# Fitting an antibody to a START-like domain

How can one binding surface suit acidic side chains, exposed backbone and greasy helix faces all at once? That is the problem posed by this site on a START-like domain-containing protein from a Bacteroidota bacterium. Our binder is an antibody Fv. Every structure and binding change here is computed, with nothing measured in a lab.

Target sequence: MVERVKLDLEFVIKSSPTILFQYLSTPSGLVEWFCDDVNIKGSKSYIFFWDGEENPAELVKKVNGKLVKFKLLNNPAEEYFQFEVTKDELTGDIGLLITDFVDADEVEDMNMIWESQVSDLRHALGLA

Starting design: VH: QVQLKESGPGLVAPSQSLSITCTVSGFSLTTKLVNWVRQPPGKGLEWLGMILRKGSPKYNSALKSRLSISKDNSKSQVFLKMNSLHTDDTARYYCARLIGGLLDYWGQGTTLTVSS VL: DIQMTQSPASLSASVGETVTITCRASGNIDIYLAWYQQKQGKSPQLLVYYTDQLADGVPSRFSGSGSGTQYSLKINSLQPEDFGSYYCQHNLDWPLTFGGGTKLEIK

Folding the sequences together gives this model.
Amino acid sequence: MVERVKLDLEFVIKSSPTILFQYLSTPSGLVEWFCDDVNIKGSKSYIFFWDGEENPAELVKKVNGKLVKFKLLNNPAEEYFQFEVTKDELTGDIGLLITDFVDADEVEDMNMIWESQVSDLRHALGLA
Amino acid sequence: QVQLKESGPGLVAPSQSLSITCTVSGFSLTTKLVNWVRQPPGKGLEWLGMILRKGSPKYNSALKSRLSISKDNSKSQVFLKMNSLHTDDTARYYCARLIGGLLDYWGQGTTLTVSS
Amino acid sequence: DIQMTQSPASLSASVGETVTITCRASGNIDIYLAWYQQKQGKSPQLLVYYTDQLADGVPSRFSGSGSGTQYSLKINSLQPEDFGSYYCQHNLDWPLTFGGGTKLEIK
Repeated sequence: MVERVKLDLEFVIKSSPTILFQYLSTPSGLVEWFCDDVNIKGSKSYIFFWDGEENPAELVKKVNGKLVKFKLLNNPAEEYFQFEVTKDELTGDIGLLITDFVDADEVEDMNMIWESQVSDLRHALGLA
Repeated sequence: QVQLKESGPGLVAPSQSLSITCTVSGFSLTTKLVNWVRQPPGKGLEWLGMILRKGSPKYNSALKSRLSISKDNSKSQVFLKMNSLHTDDTARYYCARLIGGLLDYWGQGTTLTVSS
Repeated sequence: DIQMTQSPASLSASVGETVTITCRASGNIDIYLAWYQQKQGKSPQLLVYYTDQLADGVPSRFSGSGSGTQYSLKINSLQPEDFGSYYCQHNLDWPLTFGGGTKLEIK
């Protein structure tokens, strides 16, 4: 039996918080880096697609310019993934904090996957 | 330099089908998204649809039953097909690159006239 | 689907005047609103994005504002090159609908 652990990753993203948040929170933004496709039904029911596979989700929380939280319906009820826009108090740097839940033996693989997706995000933002 | 160019038939009879090709350069269709927009003479812009990175389309709800959008990544081409044309489909048809939900580069557009 | 209602449909103004164009969404689009400028005989060009961010090369006399369902584009000290048509578009979710447009003519 593999334990599920909380994964928190932080990335510096040299973008305005407004521009970054659009990429974290809208279908048109998310399809440029996070997923292959996404559909919304109603206000909170999402379906994310990776490699043709449907991943039904619910938008649990959205704070404009700050945070968006999703719950994958096939995962345990306490699990989620979350994107949060952060600002370094000293440098003013804008960051992206990603929260996910993963199998304890997959932490390094998931770190690499998130790093690859964030690289796509930087490219979409014109940063790399 | 990013460029998009539309190529189409110019004149088509009612009830026939439209096929327009958008040829792109300066970016890859495997990573960037292309949208179709039309503009009837003297009127406004109407979003028609788009094609996602892996080939799934999104369509204008009112036109969905008549539209088909596809692409060929290796040829750098995006295709717009529309069936059952009528004179109200007379317009200038544009392809445009989507980035961040925004249409940052547009082709010159190609005019379609639907007339008997 | 979210519909965009743009007003006025046409507007006549003199060089040096300040004009305002408005756009209303049929549902909350947060801040995900763009403005496009189309000069006569040309393709549209991105002017403002995410409500108030100017696209590269756009003069500071242009400004956007709004939130929720109400948005505005303001042009201070109107110049001859500003005449043409202006369109709003939301980019919250598909379909990415445009407003009906505003034709800005110089008196």

The prefixes H: and L: mark the antibody's heavy and light chains, and unprefixed residues belong to the target. Numbering runs sequentially along each chain, not by an antibody scheme. Each step modifies the running best, initially the starting design, and is compared with it.

## Step 1. Two neighbors in CDR-H2

H:Leu52 rests against Val31 and Asp37, while H:Arg53 hydrogen-bonds to the backbone of Val31 and Cys35. What follows from H:Leu52→His with H:Arg53→His?

Prediction: Computed binding goes down sharply. The histidines bond to the Val31 and Glu32 backbone but miss Asp37 and Cys35, and H:Lys54 loses its Asp51 salt bridge. The loop probably fits less well, though neither substitution can be blamed alone.

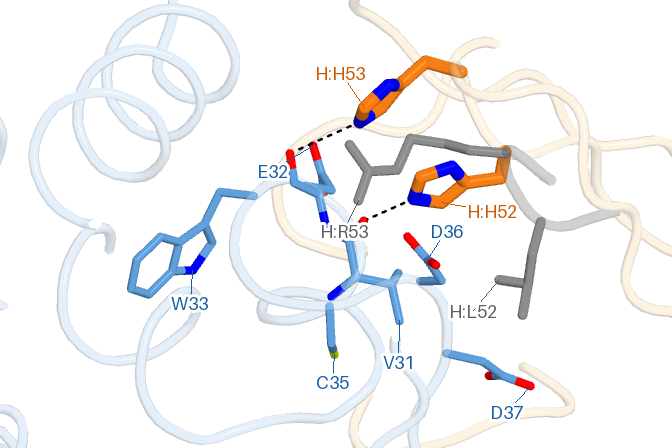
H:Leu52→His and H:Arg53→His, with old side chains gray, new ones orange, and target residues Val31 through Asp37 blue. Only one of the repeated predictions is pictured each time, with dashes for its possible hydrogen bonds; the text follows the consensus of the predictions, so the two can differ.

## Step 2. Two neighbors in CDR-H3

H:Ile99 grazes Tyr23, Glu32 and Ala124, and the H:Gly100 backbone hydrogen-bonds to Gln22, Tyr23 and Glu32. How do H:Ile99→Thr and H:Gly100→Trp fare together?

Prediction: The pair is computed to be unfavorable. Threonine only brushes Tyr23. Tryptophan lies against Ile19 and Tyr23, but this may not repay the lost bonds to Gln22 and Glu32.

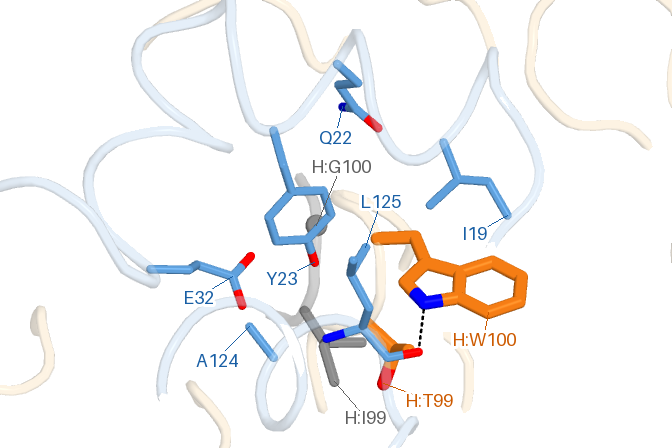
H:Ile99→Thr and H:Gly100→Trp near Ile19, Gln22, Tyr23 and Glu32.

## Step 3. A lysine in CDR-H2

H:Lys54 forms salt bridges with Asp36 and Asp51. What does H:Lys54→Tyr do?

Prediction: Predicted affinity falls. Tyrosine still touches Asp36, but both bridges vanish, suggesting that this acidic patch prefers a positive partner.

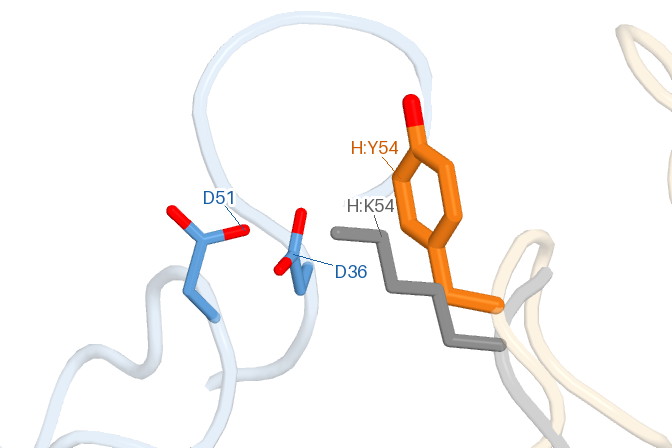
H:Lys54→Tyr beside Asp36 and Asp51.

## Step 4. A glycine in CDR-H3

H:Gly101 lightly touches Gln22, Ser28 and Glu32. What would you expect from H:Gly101→Phe?

Prediction: The predicted effect is strongly negative. The ring contacts Gln22, Tyr23, Ser28 and Gly29, yet H:Gly100 loses its backbone bond to Glu32. The added bulk probably displaces the loop.

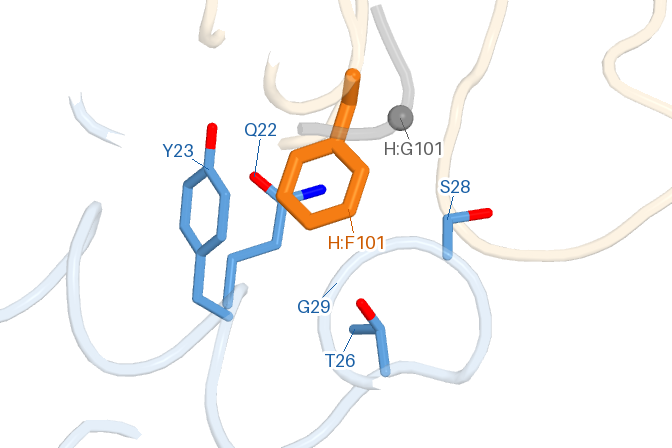
H:Gly101→Phe among Gln22, Tyr23, Ser28 and Gly29.

## Step 5. The adjacent glycine

H:Gly100 bonds through its backbone to Gln22, Tyr23 and Glu32. What happens with H:Gly100→Lys?

Prediction: This variant is predicted to bind far more weakly. Lysine reaches Ile19, Tyr23 and Leu125 but, like tryptophan, keeps only the Tyr23 bond. A large side chain seems to keep this backbone from settling against the target.

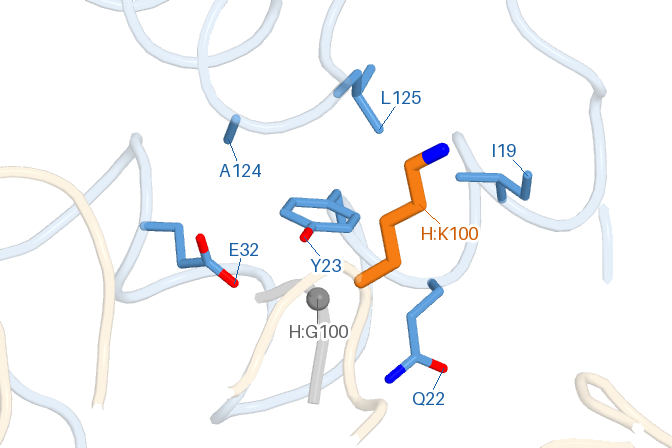
H:Gly100→Lys with Ile19, Gln22, Tyr23, Glu32 and Leu125.

## Step 6. A lysine in CDR-H1

H:Lys32 makes glancing contact with His123. How does H:Lys32→Leu compare?

Prediction: Computed binding goes down, although both the leucine and H:Ile99 now sit against Ala124. The contacts do not explain the decline.

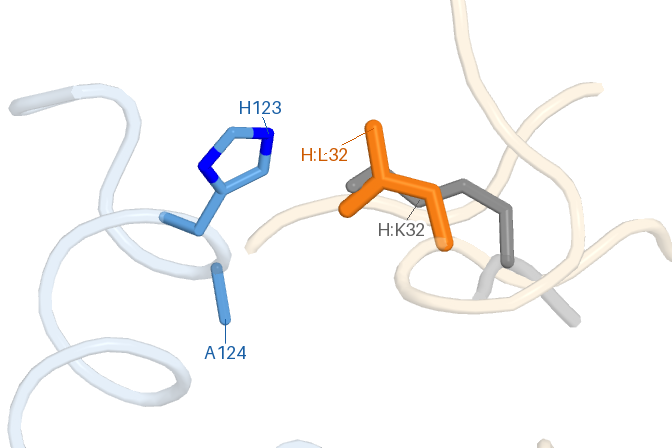
H:Lys32→Leu near His123 and Ala124.

## Step 7. The start of CDR-H3

H:Leu98 has no lasting contact with the target. What comes of H:Leu98→Ser?

Prediction: Predicted affinity rises, and H:Ser98 joins the running best. Serine only skims Glu32, so direct contacts explain little. A polar group may suit this acidic neighborhood better than leucine does.

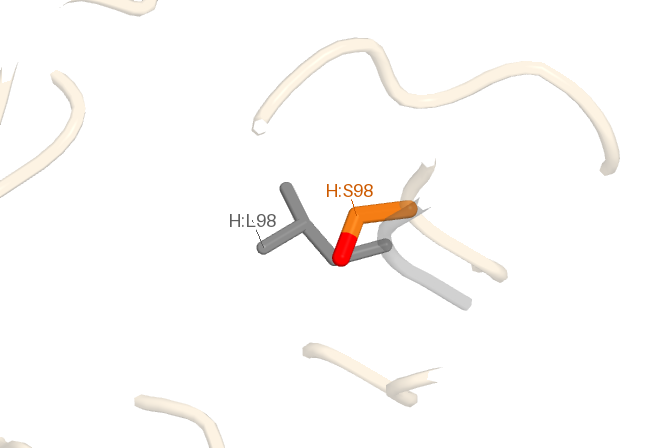
H:Leu98→Ser, with no target residue close enough to draw.

## Step 8. An aspartate in CDR-L1

L:Asp30 forms a salt bridge with Lys62. What does L:Asp30→Ile change?

Prediction: The substitution is computed to be unfavorable. Isoleucine scarcely reaches Lys62 and Asn64, and the missing charge pair is the likely cost.

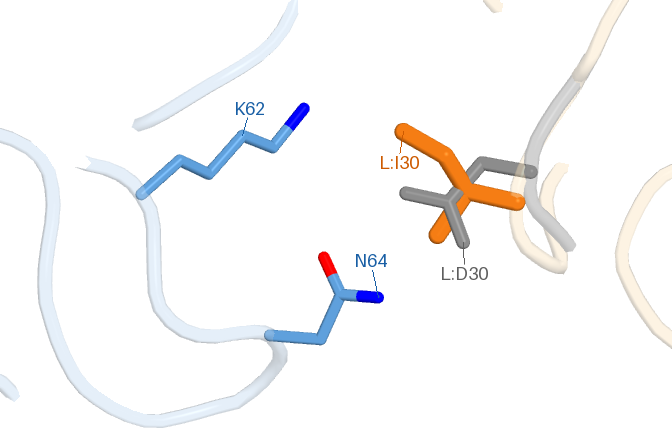
L:Asp30→Ile beside Lys62 and Asn64.

## Step 9. A serine in CDR-H3

H:Ser98 just reaches Glu32. How does H:Ser98→Tyr fare?

Prediction: Computed binding is about level, so serine stays. Tyrosine contacts Ser28 and Glu32 and bonds to the Ser28 backbone, while CDR-H2 gains hydrogen bonds but loses the Asp51 bridge. Since large and small residues both serve, their shared hydroxyl may matter more than size.

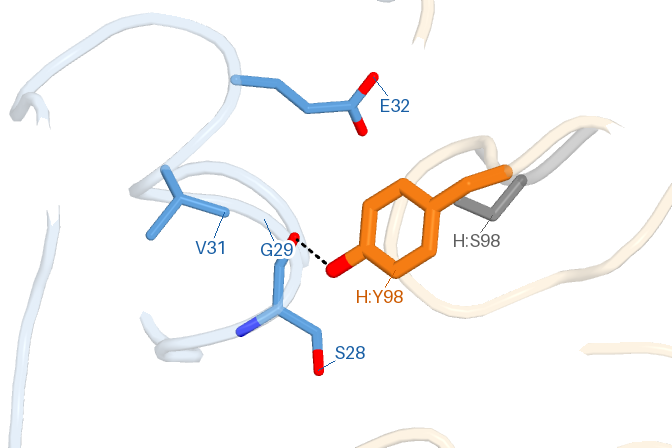
H:Ser98→Tyr near Ser28, Gly29, Val31 and Glu32.

## Step 10. A tryptophan in CDR-L3

L:Trp94 covers Pro27, Ser28 and Val31. What follows from L:Trp94→Phe?

Prediction: The predicted effect is roughly neutral, and tryptophan remains. Phenylalanine covers the same residues, so a smaller ring appears sufficient.

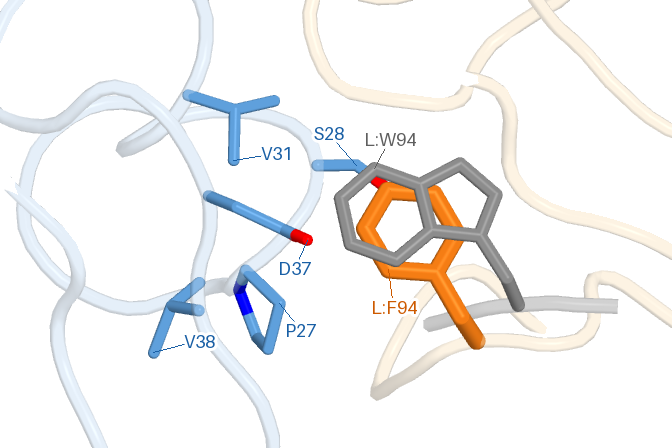
L:Trp94→Phe against Pro27, Ser28 and Val31.

## Step 11. An aspartate in CDR-L3

L:Asp93 leans on Pro27. What would L:Asp93→Phe do?

Prediction: Predicted affinity hardly moves, and aspartate is kept. Phenylalanine also meets Pro27, a contact that apparently needs no charge.

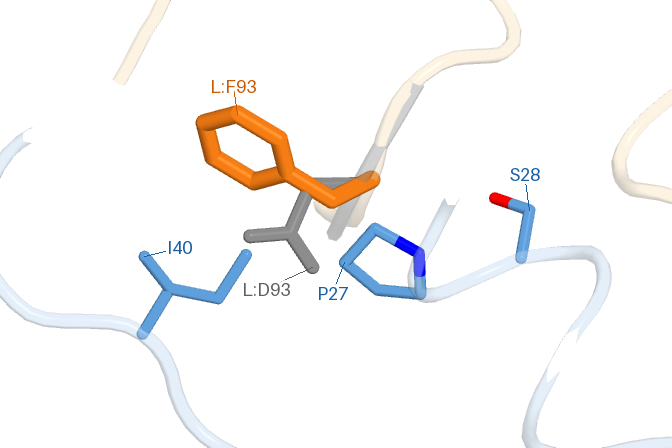
L:Asp93→Phe with Pro27, Ser28 and Ile40.

## Step 12. A tyrosine in CDR-L1

L:Tyr32 lies against Gln22 and Thr26 and hydrogen-bonds to Ser25. What happens with L:Tyr32→Lys?

Prediction: Predicted affinity falls steeply. Lysine keeps that packing and bonds to Gln22, but loses Ser25 and brings positive charge close to Lys62. Repulsion probably compounds the loss of the ring.

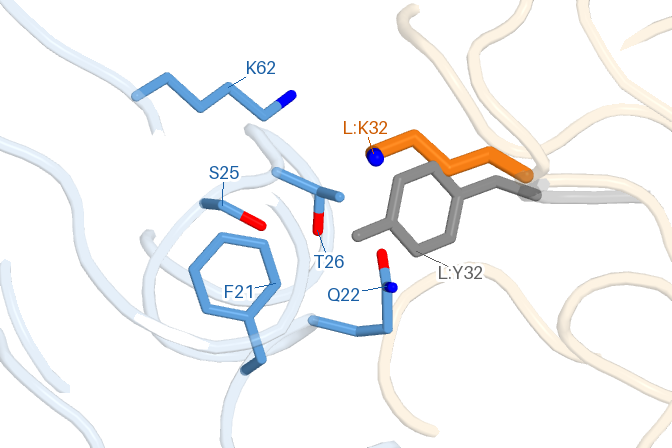
L:Tyr32→Lys among Gln22, Ser25, Thr26 and Lys62.

## Step 13. An isoleucine in CDR-H3

In the running best, H:Ile99 rests on Tyr23. How does H:Ile99→Phe compare?

Prediction: The design is predicted to bind more tightly and becomes the running best. The ring spans Ile19, Tyr23 and Leu125, likely filling this hydrophobic patch better. Hydrogen bonds also appear from H:Lys32 to the Ala124 backbone and from H:Ser98 to Glu32.

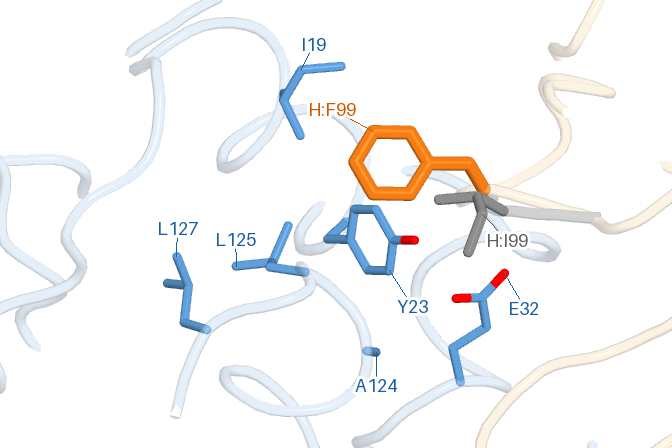
H:Ile99→Phe beside Ile19, Tyr23 and Leu125.

## Step 14. CDR-H1 and CDR-H3 together

H:Lys32 now touches Ala124 and bonds to its backbone, while H:Gly100 still bonds to Gln22, Tyr23 and Glu32. What comes of H:Lys32→Asn with H:Gly100→Ala?

Prediction: Computed binding goes up, and both enter the running best. Asparagine keeps the Ala124 bond and gains one to Glu32, as H:Ser98 loses its own. Alanine trades the Gln22 and Tyr23 bonds for packing but retains the backbone bond to Glu32. That retention may matter, though neither substitution is tested alone.

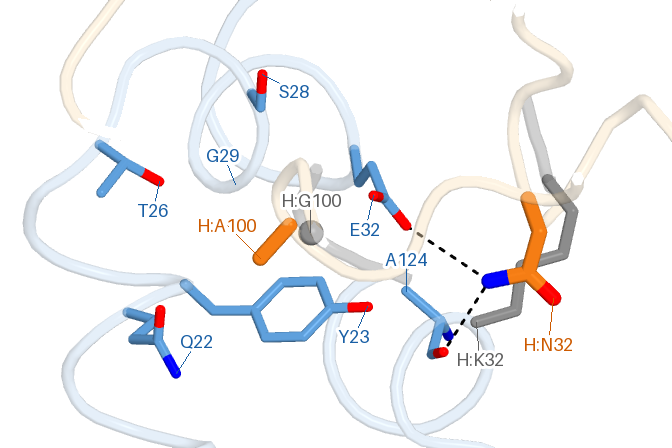
H:Lys32→Asn and H:Gly100→Ala with Gln22, Tyr23, Glu32 and Ala124.

## Step 15. A tyrosine in CDR-L2

L:Tyr50 contacts Thr18 and Gln22 and hydrogen-bonds to the Gly65 backbone. What does L:Tyr50→Phe do?

Prediction: Computed binding is essentially unchanged, so tyrosine stays. Phenylalanine sits against Thr18, Phe21 and Gln22, and that packing may offset the lost bond.

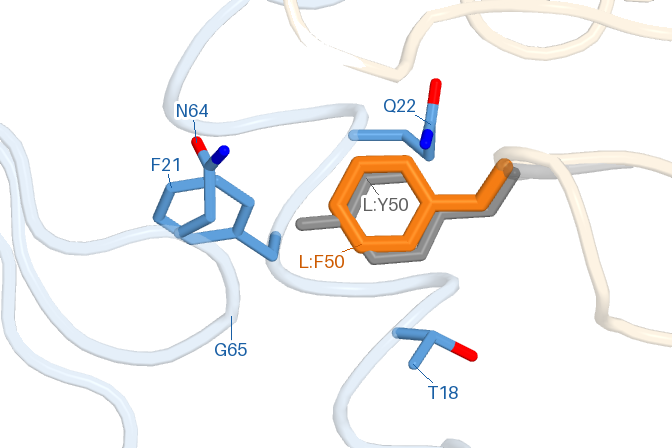
L:Tyr50→Phe near Thr18, Phe21, Gln22 and Gly65.

## What this target wants

The overall best comes from step 14 and carries H:Lys32→Asn, H:Leu98→Ser, H:Ile99→Phe and H:Gly100→Ala. It is predicted to bind far more tightly than the start, with a confidently modelled interface.

Final design: VH: QVQLKESGPGLVAPSQSLSITCTVSGFSLTTNLVNWVRQPPGKGLEWLGMILRKGSPKYNSALKSRLSISKDNSKSQVFLKMNSLHTDDTARYYCARSFAGLLDYWGQGTTLTVSS VL: DIQMTQSPASLSASVGETVTITCRASGNIDIYLAWYQQKQGKSPQLLVYYTDQLADGVPSRFSGSGSGTQYSLKINSLQPEDFGSYYCQHNLDWPLTFGGGTKLEIK

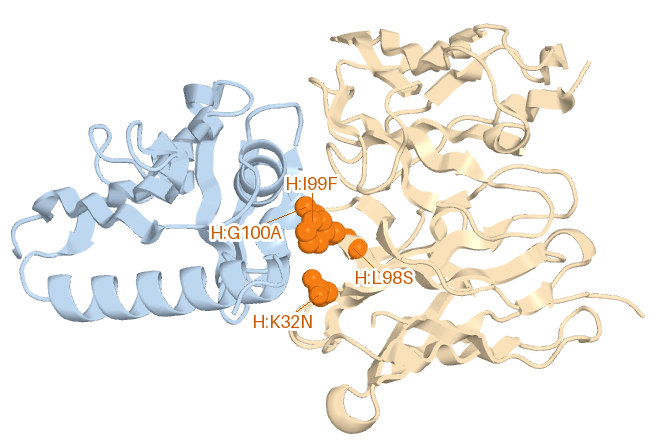
The final complex, with the target pale blue, the binder pale orange, and side chains that differ from the start as orange spheres.

In CDR-H3, the predictions favor an aromatic ring at H:99 over Ile19, Tyr23 and Leu125, followed by small residues at H:100 and H:101 that preserve the backbone bond to Glu32. Nearby they favor serine or tyrosine at H:98 and, less certainly, asparagine at H:32.

Around this center, they favor complementary charges, with H:Lys54 facing Asp36 and Asp51 and L:Asp30 facing Lys62. They also support keeping L:Tyr32 and the pair H:Leu52 and H:Arg53, whose arginine bridges to Asp120 in the final model. Phenylalanine is tolerated at L:50, L:93 and L:94.

For predicted affinity, the things to avoid are bulk at H:100 or H:101, leucine at H:32 or H:98, removing the charge at H:54 or L:30, and placing a positive side chain beside Lys62.